Client: The site I have in mind features a glutamate that hydrogen-bonds to the backbone at the start of a binder helix. It belongs to a DinB-like domain-containing protein from Bacilli, and the binder is a 64-residue minibinder.

The target, possibly one domain of the protein, is: MEHLIFKHMETVKLITESSLKRIPENAADFIPEGFNNSIRWNFGHIVYIQEKIAFLLLNEKSGLPASYEELFSAGTSPRSWEQEPPSLKEIADALADQKERILQFMPGRLEEILPEPFTNKAGITFHTAGEAFLFSFYHEALHMEAIKKIYQIYRKEQV

The starting binder is: NFDIDFDSFRRAIRRGSGAEVMFFFTLALAADDDEAEELYEKLNDIVKDEGYDSKELLLKLFKF

The two are predicted to dock like this:
Amino acid sequence: MEHLIFKHMETVKLITESSLKRIPENAADFIPEGFNNSIRWNFGHIVYIQEKIAFLLLNEKSGLPASYEELFSAGTSPRSWEQEPPSLKEIADALADQKERILQFMPGRLEEILPEPFTNKAGITFHTAGEAFLFSFYHEALHMEAIKKIYQIYRKEQV
Amino acid sequence: NFDIDFDSFRRAIRRGSGAEVMFFFTLALAADDDEAEELYEKLNDIVKDEGYDSKELLLKLFKF
């Protein structure tokens, strides 16, 4: 059963990694009308929330640069950034490193009860590491759909 | 104790909605161990009936 969850993670991360390779840096900060966030923010947010769920909720230290919390946590926006964000390449490197750290840390831990239950913005409460971990891949997919839509608009607005 | 609506899953595939397809895999994997394996296999069978492999479908649904 645990092996199915990690097989699922492999597919989800392949989607995100492929998109990071294909989207050019000059598209990263575009915010189309009706959107609050950029492609760069969505990728950074995926990485930050995954770090929170896989490590911080279990009282482990983050392995991400300290800036990720300020730049990419829930409720942040590229419109309010007060420091230079990482490049898409830097985010891709952080995601690859994070994936390897998750594969070393999370096996055997999915039934662990979170020190404090985690409640997401929609009001769903997760009590175990596994529940939160599984939710993280659906959360990633939602942000990948946002990235896809922003990039499609960007390409159409290129003359 | 969720019953997965497999007709809605087929419609999500045909609609090309990556997030909805991912949601159904999340529901299947959230079940108890033995039930999760049965539901996951059932979703894969439906994807196969639609002419795909699950990994290939998910990669396709998020392409741009």
């Amino acid at each position: 059963m645990e092996h199915l969850i990690f097989k699922h993670m492999e597919t989800v991360k392949l989607i995100t990694e492929s998109s990071l390779k294909r989207i050019p840096e000059n598209a990263a900060d575009f915010i189309p009308e009706g959107f609050n966030n950029s492609i760069r923010w969505n990728f950074g947010h995926i990485v930050y929330i995954q770090e929170k769920i896989a490590f911080l909720l279990l009282n482990e230290k983050s392995g991400l640069p300290a800036s990720y919390e300020e730049l990419f946590s829930a409720g942040t926006s590229p419109r309010s950034w007060e420091q230079e964000p990482p490049s898409l390449k830097e985010i891709a490197d952080a995601l690859a490193d994070q994936k390897e750290r998750i594969l070393q840390f999370m096996p055997g831990r999915l039934e662990e009860i979170l020190p404090e239950p985690f409640t997401n913005k929609a009001g769903i409460t997760f009590h175990t590491a596994g529940e939160a971990f599984l939710f993280s891949f659906y959360h990633e997919a939602l942000h990948m759909e946002a990235i896809k839509k922003i990039y499609q608009i960007y390409r159409k607005e290129q003359v | 104790n969720f019953d997965i609506d497999f007709d809605s899953f087929r419609r999500a595939i045909r609609r090309g909605s990556g997030a909805e397809v991912m949601f159904f895999f999340t529901l299947a994997l959230a079940a108890d161990d033995d039930e999760a394996e049965e539901l996951y296999e059932k979703l894969n069978d439906i994807v196969k009936d639609e002419g795909y492999d699950s990994k290939e479908l998910l990669l396709k649904l998020f392409k741009f």

How do they fit together?

Consultant: That glutamate is target E145, and it meets binder G18 and A19 in helix 2. Binder helices 2, 3 and 4 and the tail lie against a mostly helical surface. All structures and binding effects here are model predictions, and experiments might show something different. Each round is compared with the baseline, the best design up to that point.

Client: Round one is F25L. What does it do?

Consultant: It is expected to reduce affinity sharply. Binder F25, in helix 2, only grazes target H8, while leucine rests against it, so the contacts don't explain the loss. The ring may help support the binder's own fold.

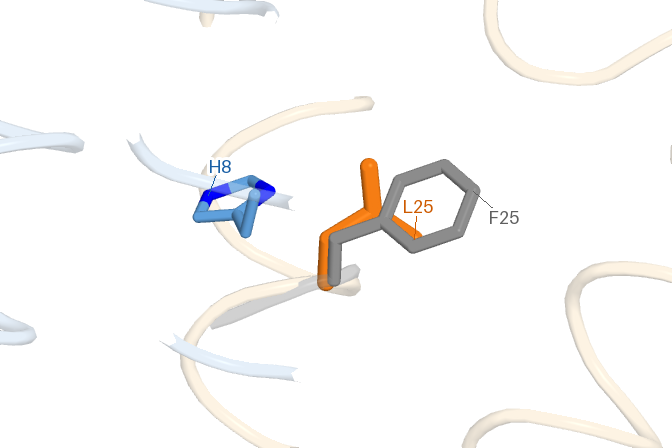
F25L near target H8, with the old side chain gray, the new one orange and target residues blue. Dashes in these pictures mark polar contacts in a single prediction; only those that persist from model to model count as bonds in the text.

Client: What about M22H with F62H?

Consultant: The predicted effect is strongly negative, and the binder has no reliable placement. In the baseline, M22 in helix 2 lies against target V12, Y138 and A141, and F62 in helix 4 covers target I15, A141, M144 and E145. Polar histidines probably suit this largely greasy patch poorly, though their effects can't be separated.

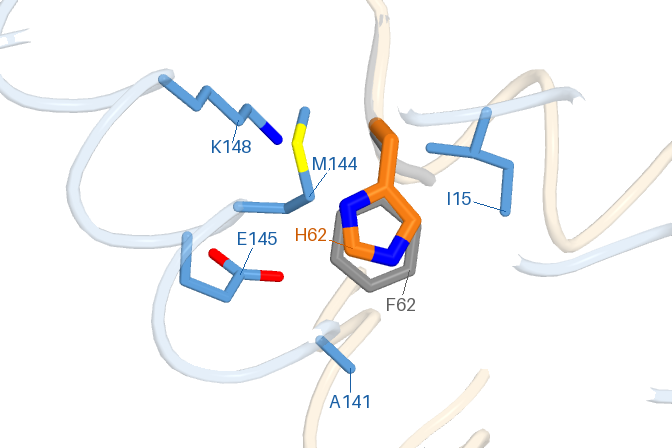
F62H with target I15, A141, M144, E145 and K148.

Client: And F64P, at the end of the binder's tail?

Consultant: The modelled interaction gets stronger, so F64P enters the baseline. Proline keeps phenylalanine's contacts with target S19, R22, I23 and Y151 and adds a backbone hydrogen bond to R22. Its compact ring may steady the tail. Elsewhere, binder D33 no longer sits near the like charge of target E111.

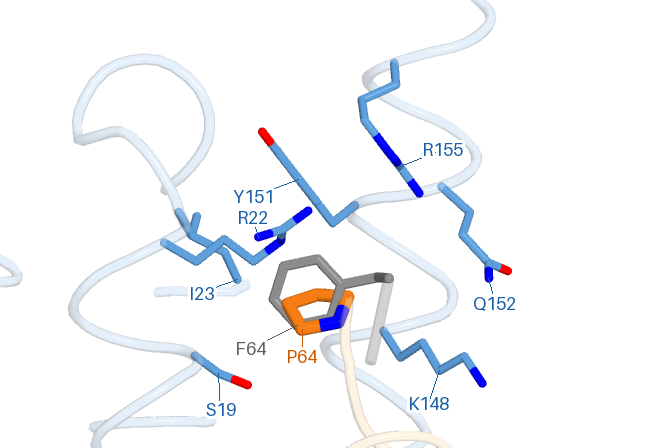
F64P among target S19, R22, I23 and Y151.

Client: How do M22E and Y40F fare together?

Consultant: They are expected to reduce affinity greatly, leaving the binding arrangement uncertain. Glutamate brings a charge to where methionine meets target V12 and A141, and burying a charge is usually costly. That is my suspicion, but binder Y40, in helix 3 against target L4, loses its hydroxyl at the same time.

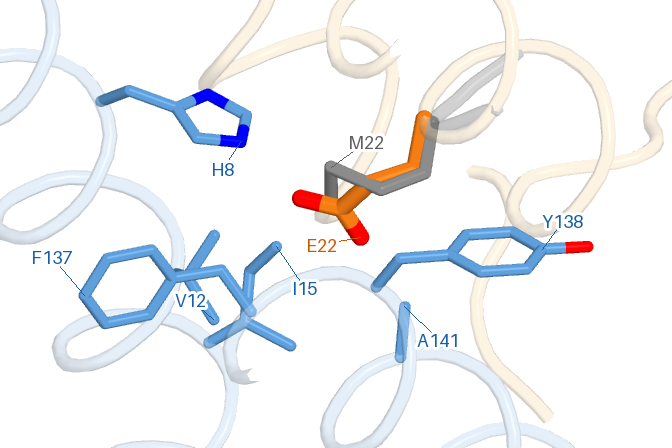
M22E laid onto the baseline's pose, near target V12, Y138 and A141.

Client: What happens with A30S?

Consultant: Predicted affinity is essentially unchanged, and the baseline keeps alanine. Either residue at this helix 2 position just brushes target L134, so a small hydroxyl probably has little to gain or disturb.

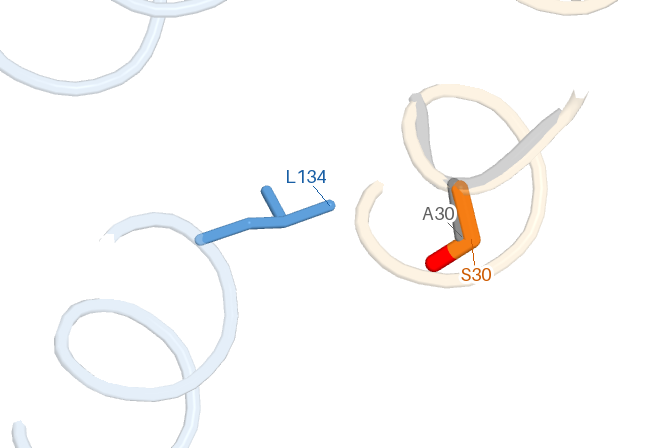
A30S beside target L134.

Client: Round six pairs F23M with D33L.

Consultant: Here the modelled interaction gets weaker. Binder position 23 still leans on target Y138, and position 33, in helix 3, on target M1. Methionine may match the tyrosine's flat face less well than a ring does, but the partners are the same and neither mutation is tested alone.

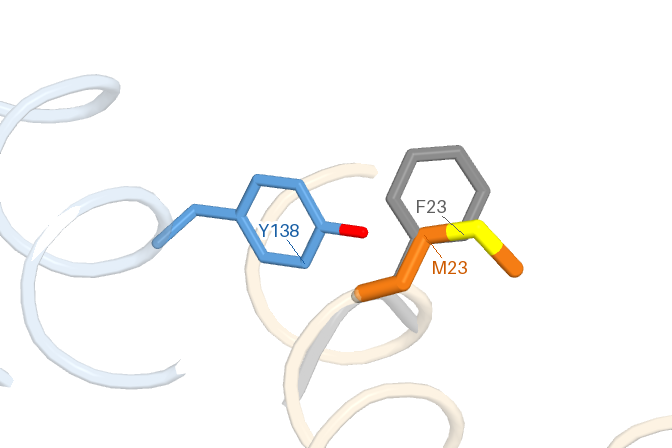
F23M beside target Y138.

Client: What does L58P do in helix 4?

Consultant: Its predicted effect is negative. Proline retains leucine's contact with target T11 and reaches I15, but binder M22 loses touch with target V12 and Y138. Proline lacks the backbone NH that a helix uses for hydrogen bonding, so it may distort helix 4 and shift the wider fit.

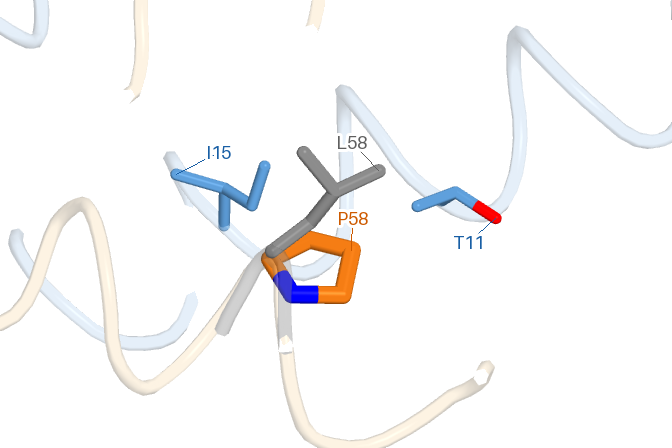
L58P with target T11 and I15.

Client: And L29R combined with L59M?

Consultant: A large reduction in affinity is expected, with no dependable model of the complex. Binder L29, in helix 2, normally nestles among target L4, H8 and L134, while binder L59, in helix 4, meets target L14 and I15. A long, charged arginine among leucines seems the harsher change, though methionine may contribute.

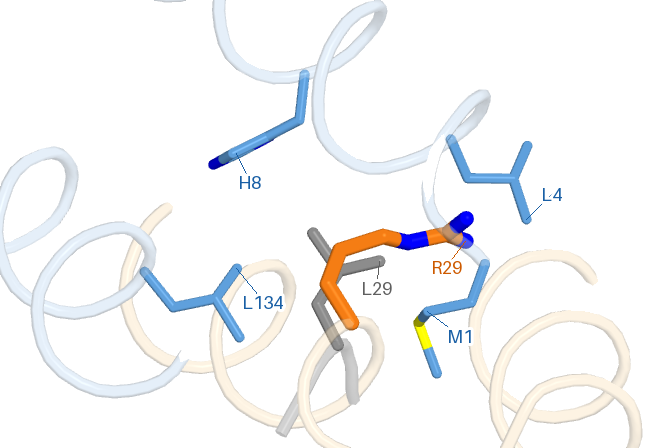
L29R near target M1, L4, H8 and L134.

Client: How about K55M and L61Q, both in helix 4?

Consultant: The modelled interaction gets much weaker, and the binder's position becomes unclear. In the baseline, K55 lies against target L14, and the backbone of L61 hydrogen-bonds to target K148. Glutamine could in principle make that bond too, so these contacts offer no clear cause.

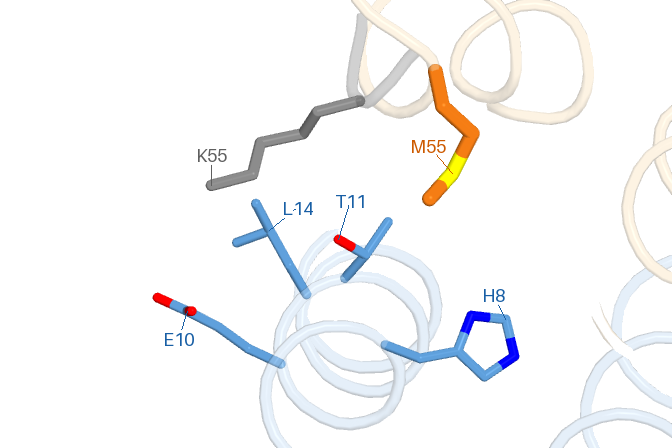
K55M laid onto the baseline's pose, near target E10, T11 and L14.

Client: What comes of L59F?

Consultant: It is expected to reduce affinity. Phenylalanine meets target L14 and I15, as leucine does, but binder L58 parts from target T11, and binder M22 from target Y138. I infer that the bulkier ring nudges the helices out of place.

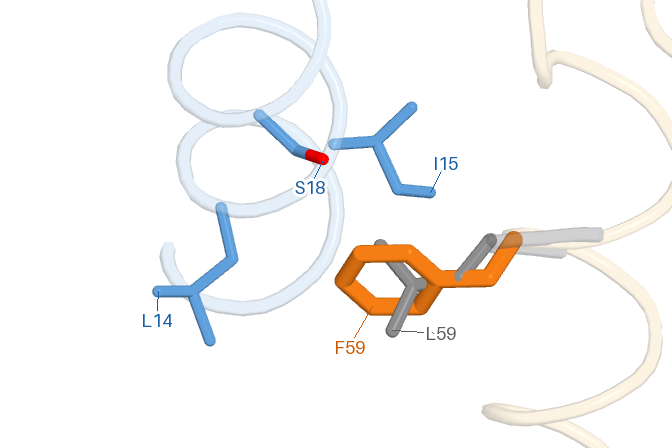
L59F with target L14, I15 and S18.

Client: Round eleven has L29Y and Y40L.

Consultant: The predicted effect is heavily negative, and no trustworthy pose emerges. Both binder positions meet target L4 in the baseline. Moving the aromatic ring from one to the other may crowd the space by target H8 and L134 while leaving a gap beside helix 3.

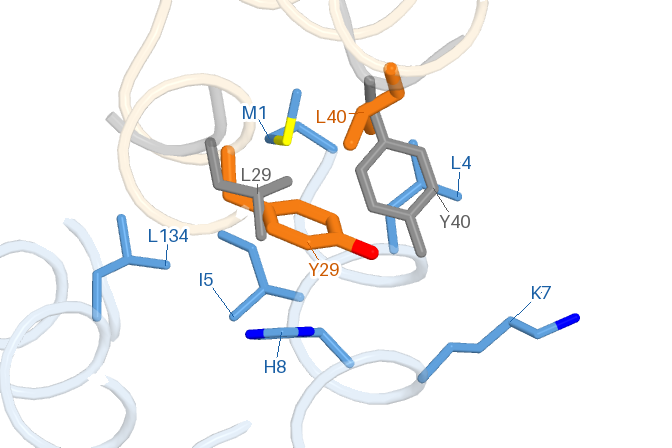
L29Y and Y40L near target L4, I5, H8 and L134.

Client: And L61F?

Consultant: That gives a much weaker modelled interaction. The backbone hydrogen bond to target K148 survives, while binder L58 loses its contact with target T11. This hardly accounts for so large a drop, and the ring may instead disturb how helix 4 packs within the binder.

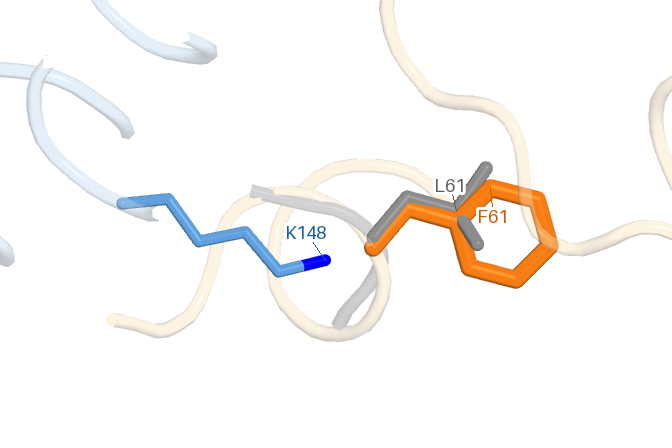
L61F beside target K148.

Client: What is predicted for F62V?

Consultant: A strongly negative effect, with the binder no longer placed convincingly. Valine is hydrophobic but probably too short to span target I15, A141, M144 and E145 as phenylalanine does. Together with the histidine round, this suggests the position needs both bulk and nonpolar character.

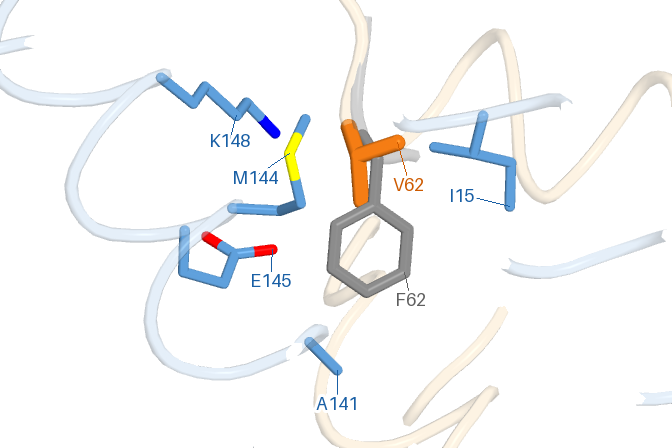
F62V with target I15, A141, M144 and E145.

Client: What about T26V with D33G?

Consultant: The pair is expected to enhance affinity, and both join F64P in the baseline. Valine, in helix 2, keeps threonine's contact with target L134 and trades Y138 for F137, while glycine all but lets go of target M1. Binder M22 gains target H8 and F137 but loses Y138, binder F25 settles against H8, and binder E37 eases off target L4. Swapping a hydroxyl for a methyl plausibly suits this nonpolar patch, but the credit belongs to the pair.

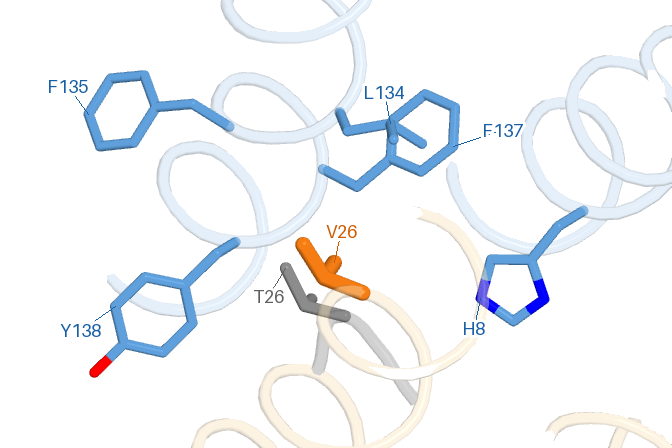
T26V with target H8, L134, F137 and Y138.

Client: How do V26A and A30K compare with that baseline?

Consultant: The modelled interaction weakens greatly. Alanine loses valine's hold on target L134 and F137, and lysine at 30 still only skims L134. Binder M22 loses target H8 and F137, and binder L29 loses target I5, although helix 4 picks up contacts with target L14 and I15. A gap at position 26 is a likely cause, though lysine may play a part.

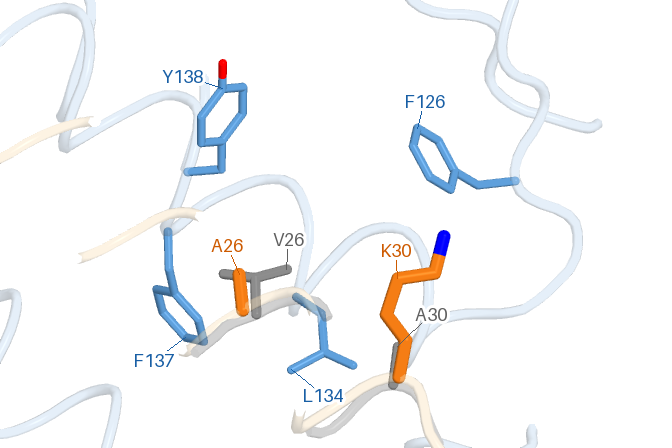
V26A and A30K near target L134, F137 and Y138.

Client: And A30V with Y40F?

Consultant: Their predicted effect is negative. Valine at 30 remains on the fringe of target L134. In the current baseline, binder Y40 rests on target L4 and H8 and hydrogen-bonds to H8, and phenylalanine keeps the packing without the bond. Binder M22 also loses target F137. The missing hydroxyl is a plausible reason, though this round doesn't isolate it.

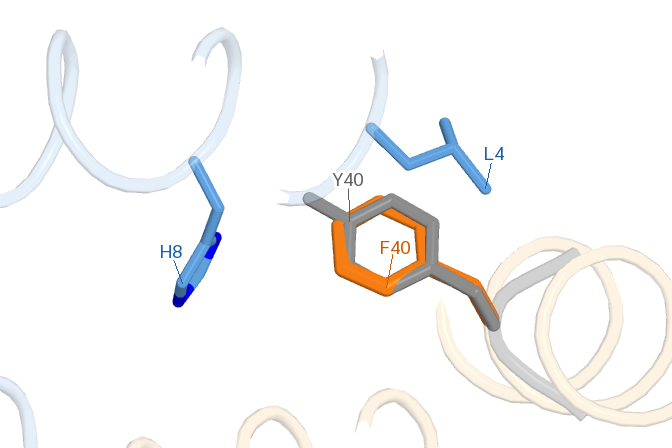
Y40F with target L4 and H8.

Client: Round seventeen brings F23W and E37Q.

Consultant: Affinity is expected to stay about level, so the baseline stands. Tryptophan lies against target Y138 as phenylalanine does, and position 37, in helix 3, has only a glancing contact with target L4 either way. There seems to be room for a larger ring at 23, with no evident reward.

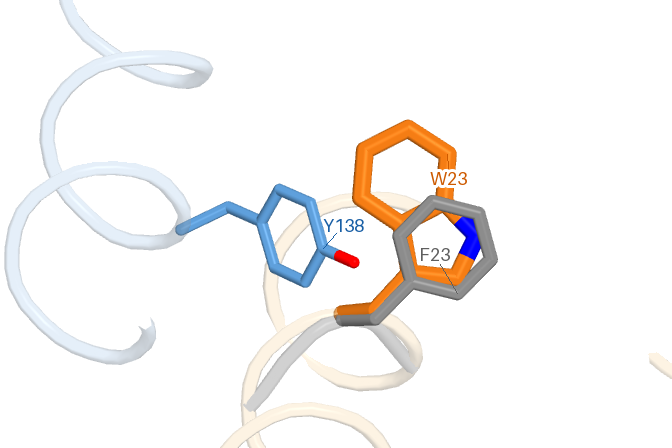
F23W beside target Y138.

Client: What do A31L and P64L do?

Consultant: They are expected to reduce affinity substantially. Binder loop position 31 hardly reaches target M1 with either side chain. Leucine at 64 keeps target S19, R22, I23 and Y151 and adds K148, and binder A19, L29 and E37 also gain contacts. However, binder Y40 stops packing against target H8, and binder K63 leaves target R22, ending both a contact and a close approach of like charges. These mixed changes don't settle the cause, though the tail may miss proline's rigidity.

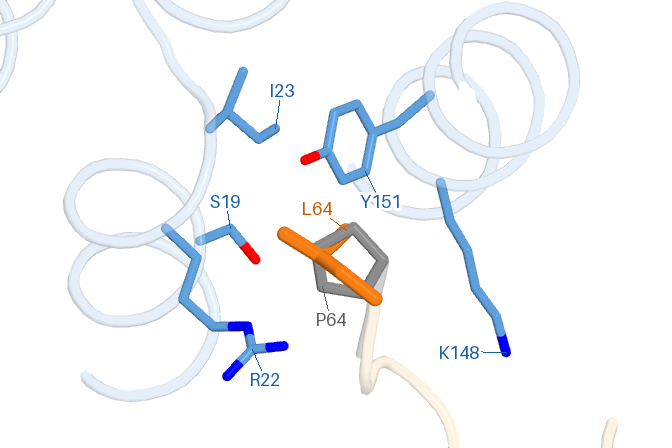
P64L among target S19, R22, I23, K148 and Y151.

Client: And M22V with G33D?

Consultant: The predicted effect is severely negative, with no credible placement of the binder. Valine is probably too short to replace methionine across target H8, V12, F137 and A141. Aspartate at 33, near target M1, is already present in earlier designs that dock, which makes M22V the likelier cause without proving it.

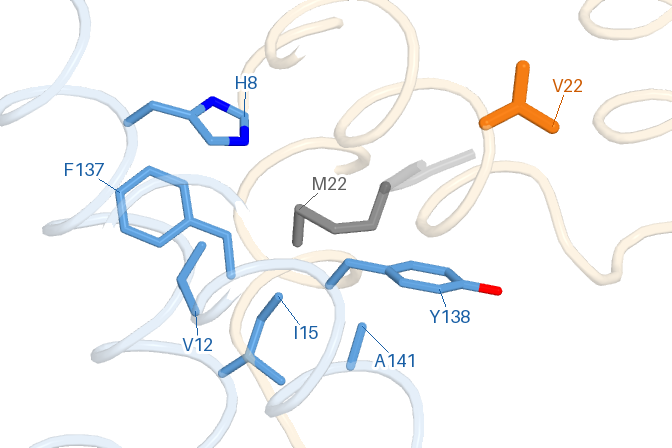
M22V laid onto the baseline's pose, near target H8, V12, F137 and A141.

Client: Which design comes out best overall?

Consultant: The one carrying T26V, D33G and F64P. Its modelled interaction is far stronger than the starting binder's, and its interface is predicted with confidence.

Its sequence is: NFDIDFDSFRRAIRRGSGAEVMFFFVLALAADGDEAEELYEKLNDIVKDEGYDSKELLLKLFKP

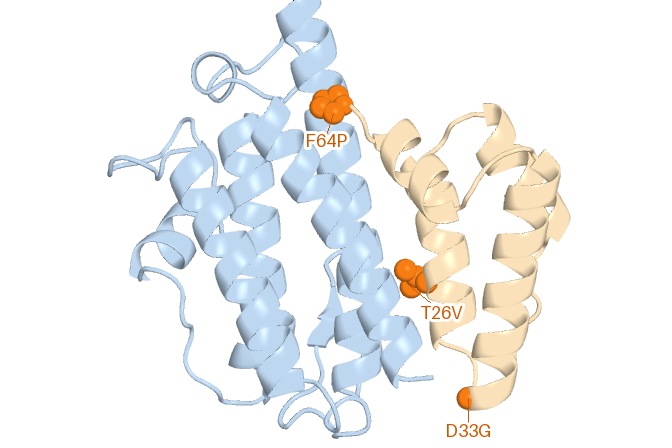
The whole complex, with the target pale blue, the binder pale orange and side chains that differ from the start as orange spheres.

Client: So what does this target want from a binder?

Consultant: The predictions favor a closely fitted nonpolar face. On the binder, that means a long, flexible methionine at 22 over target H8, V12, F137 and A141, and a large phenylalanine at 62 over target I15, A141 and M144. Valine at 26 and leucine at 29 cover target L134 and F137, and leucines at 58 and 59 follow target T11, L14 and I15. Much of the evidence for 22, 26 and 29 comes from paired mutations.

Around that core, the favored design has backbone hydrogen bonds from binder G18 and A19 to target E145 and from binder L61 to target K148. Tyrosine at 40 offers target H8 a hydroxyl, and a compact proline at 64 sits by target R22 and Y151. It also keeps phenylalanine at 25 and an aromatic ring at 23, with glycine at 33 alongside V26. Positions 30 and 37 appear to tolerate mild changes.

The predictions argue against polar or charged side chains at 22, 29 and 62, shorter ones at 22, 26 and 62, bulkier rings at 29, 59 and 61, and proline at 58 within helix 4. Extra contacts alone are a poor guide, since several variants gain them and are still predicted to bind more weakly.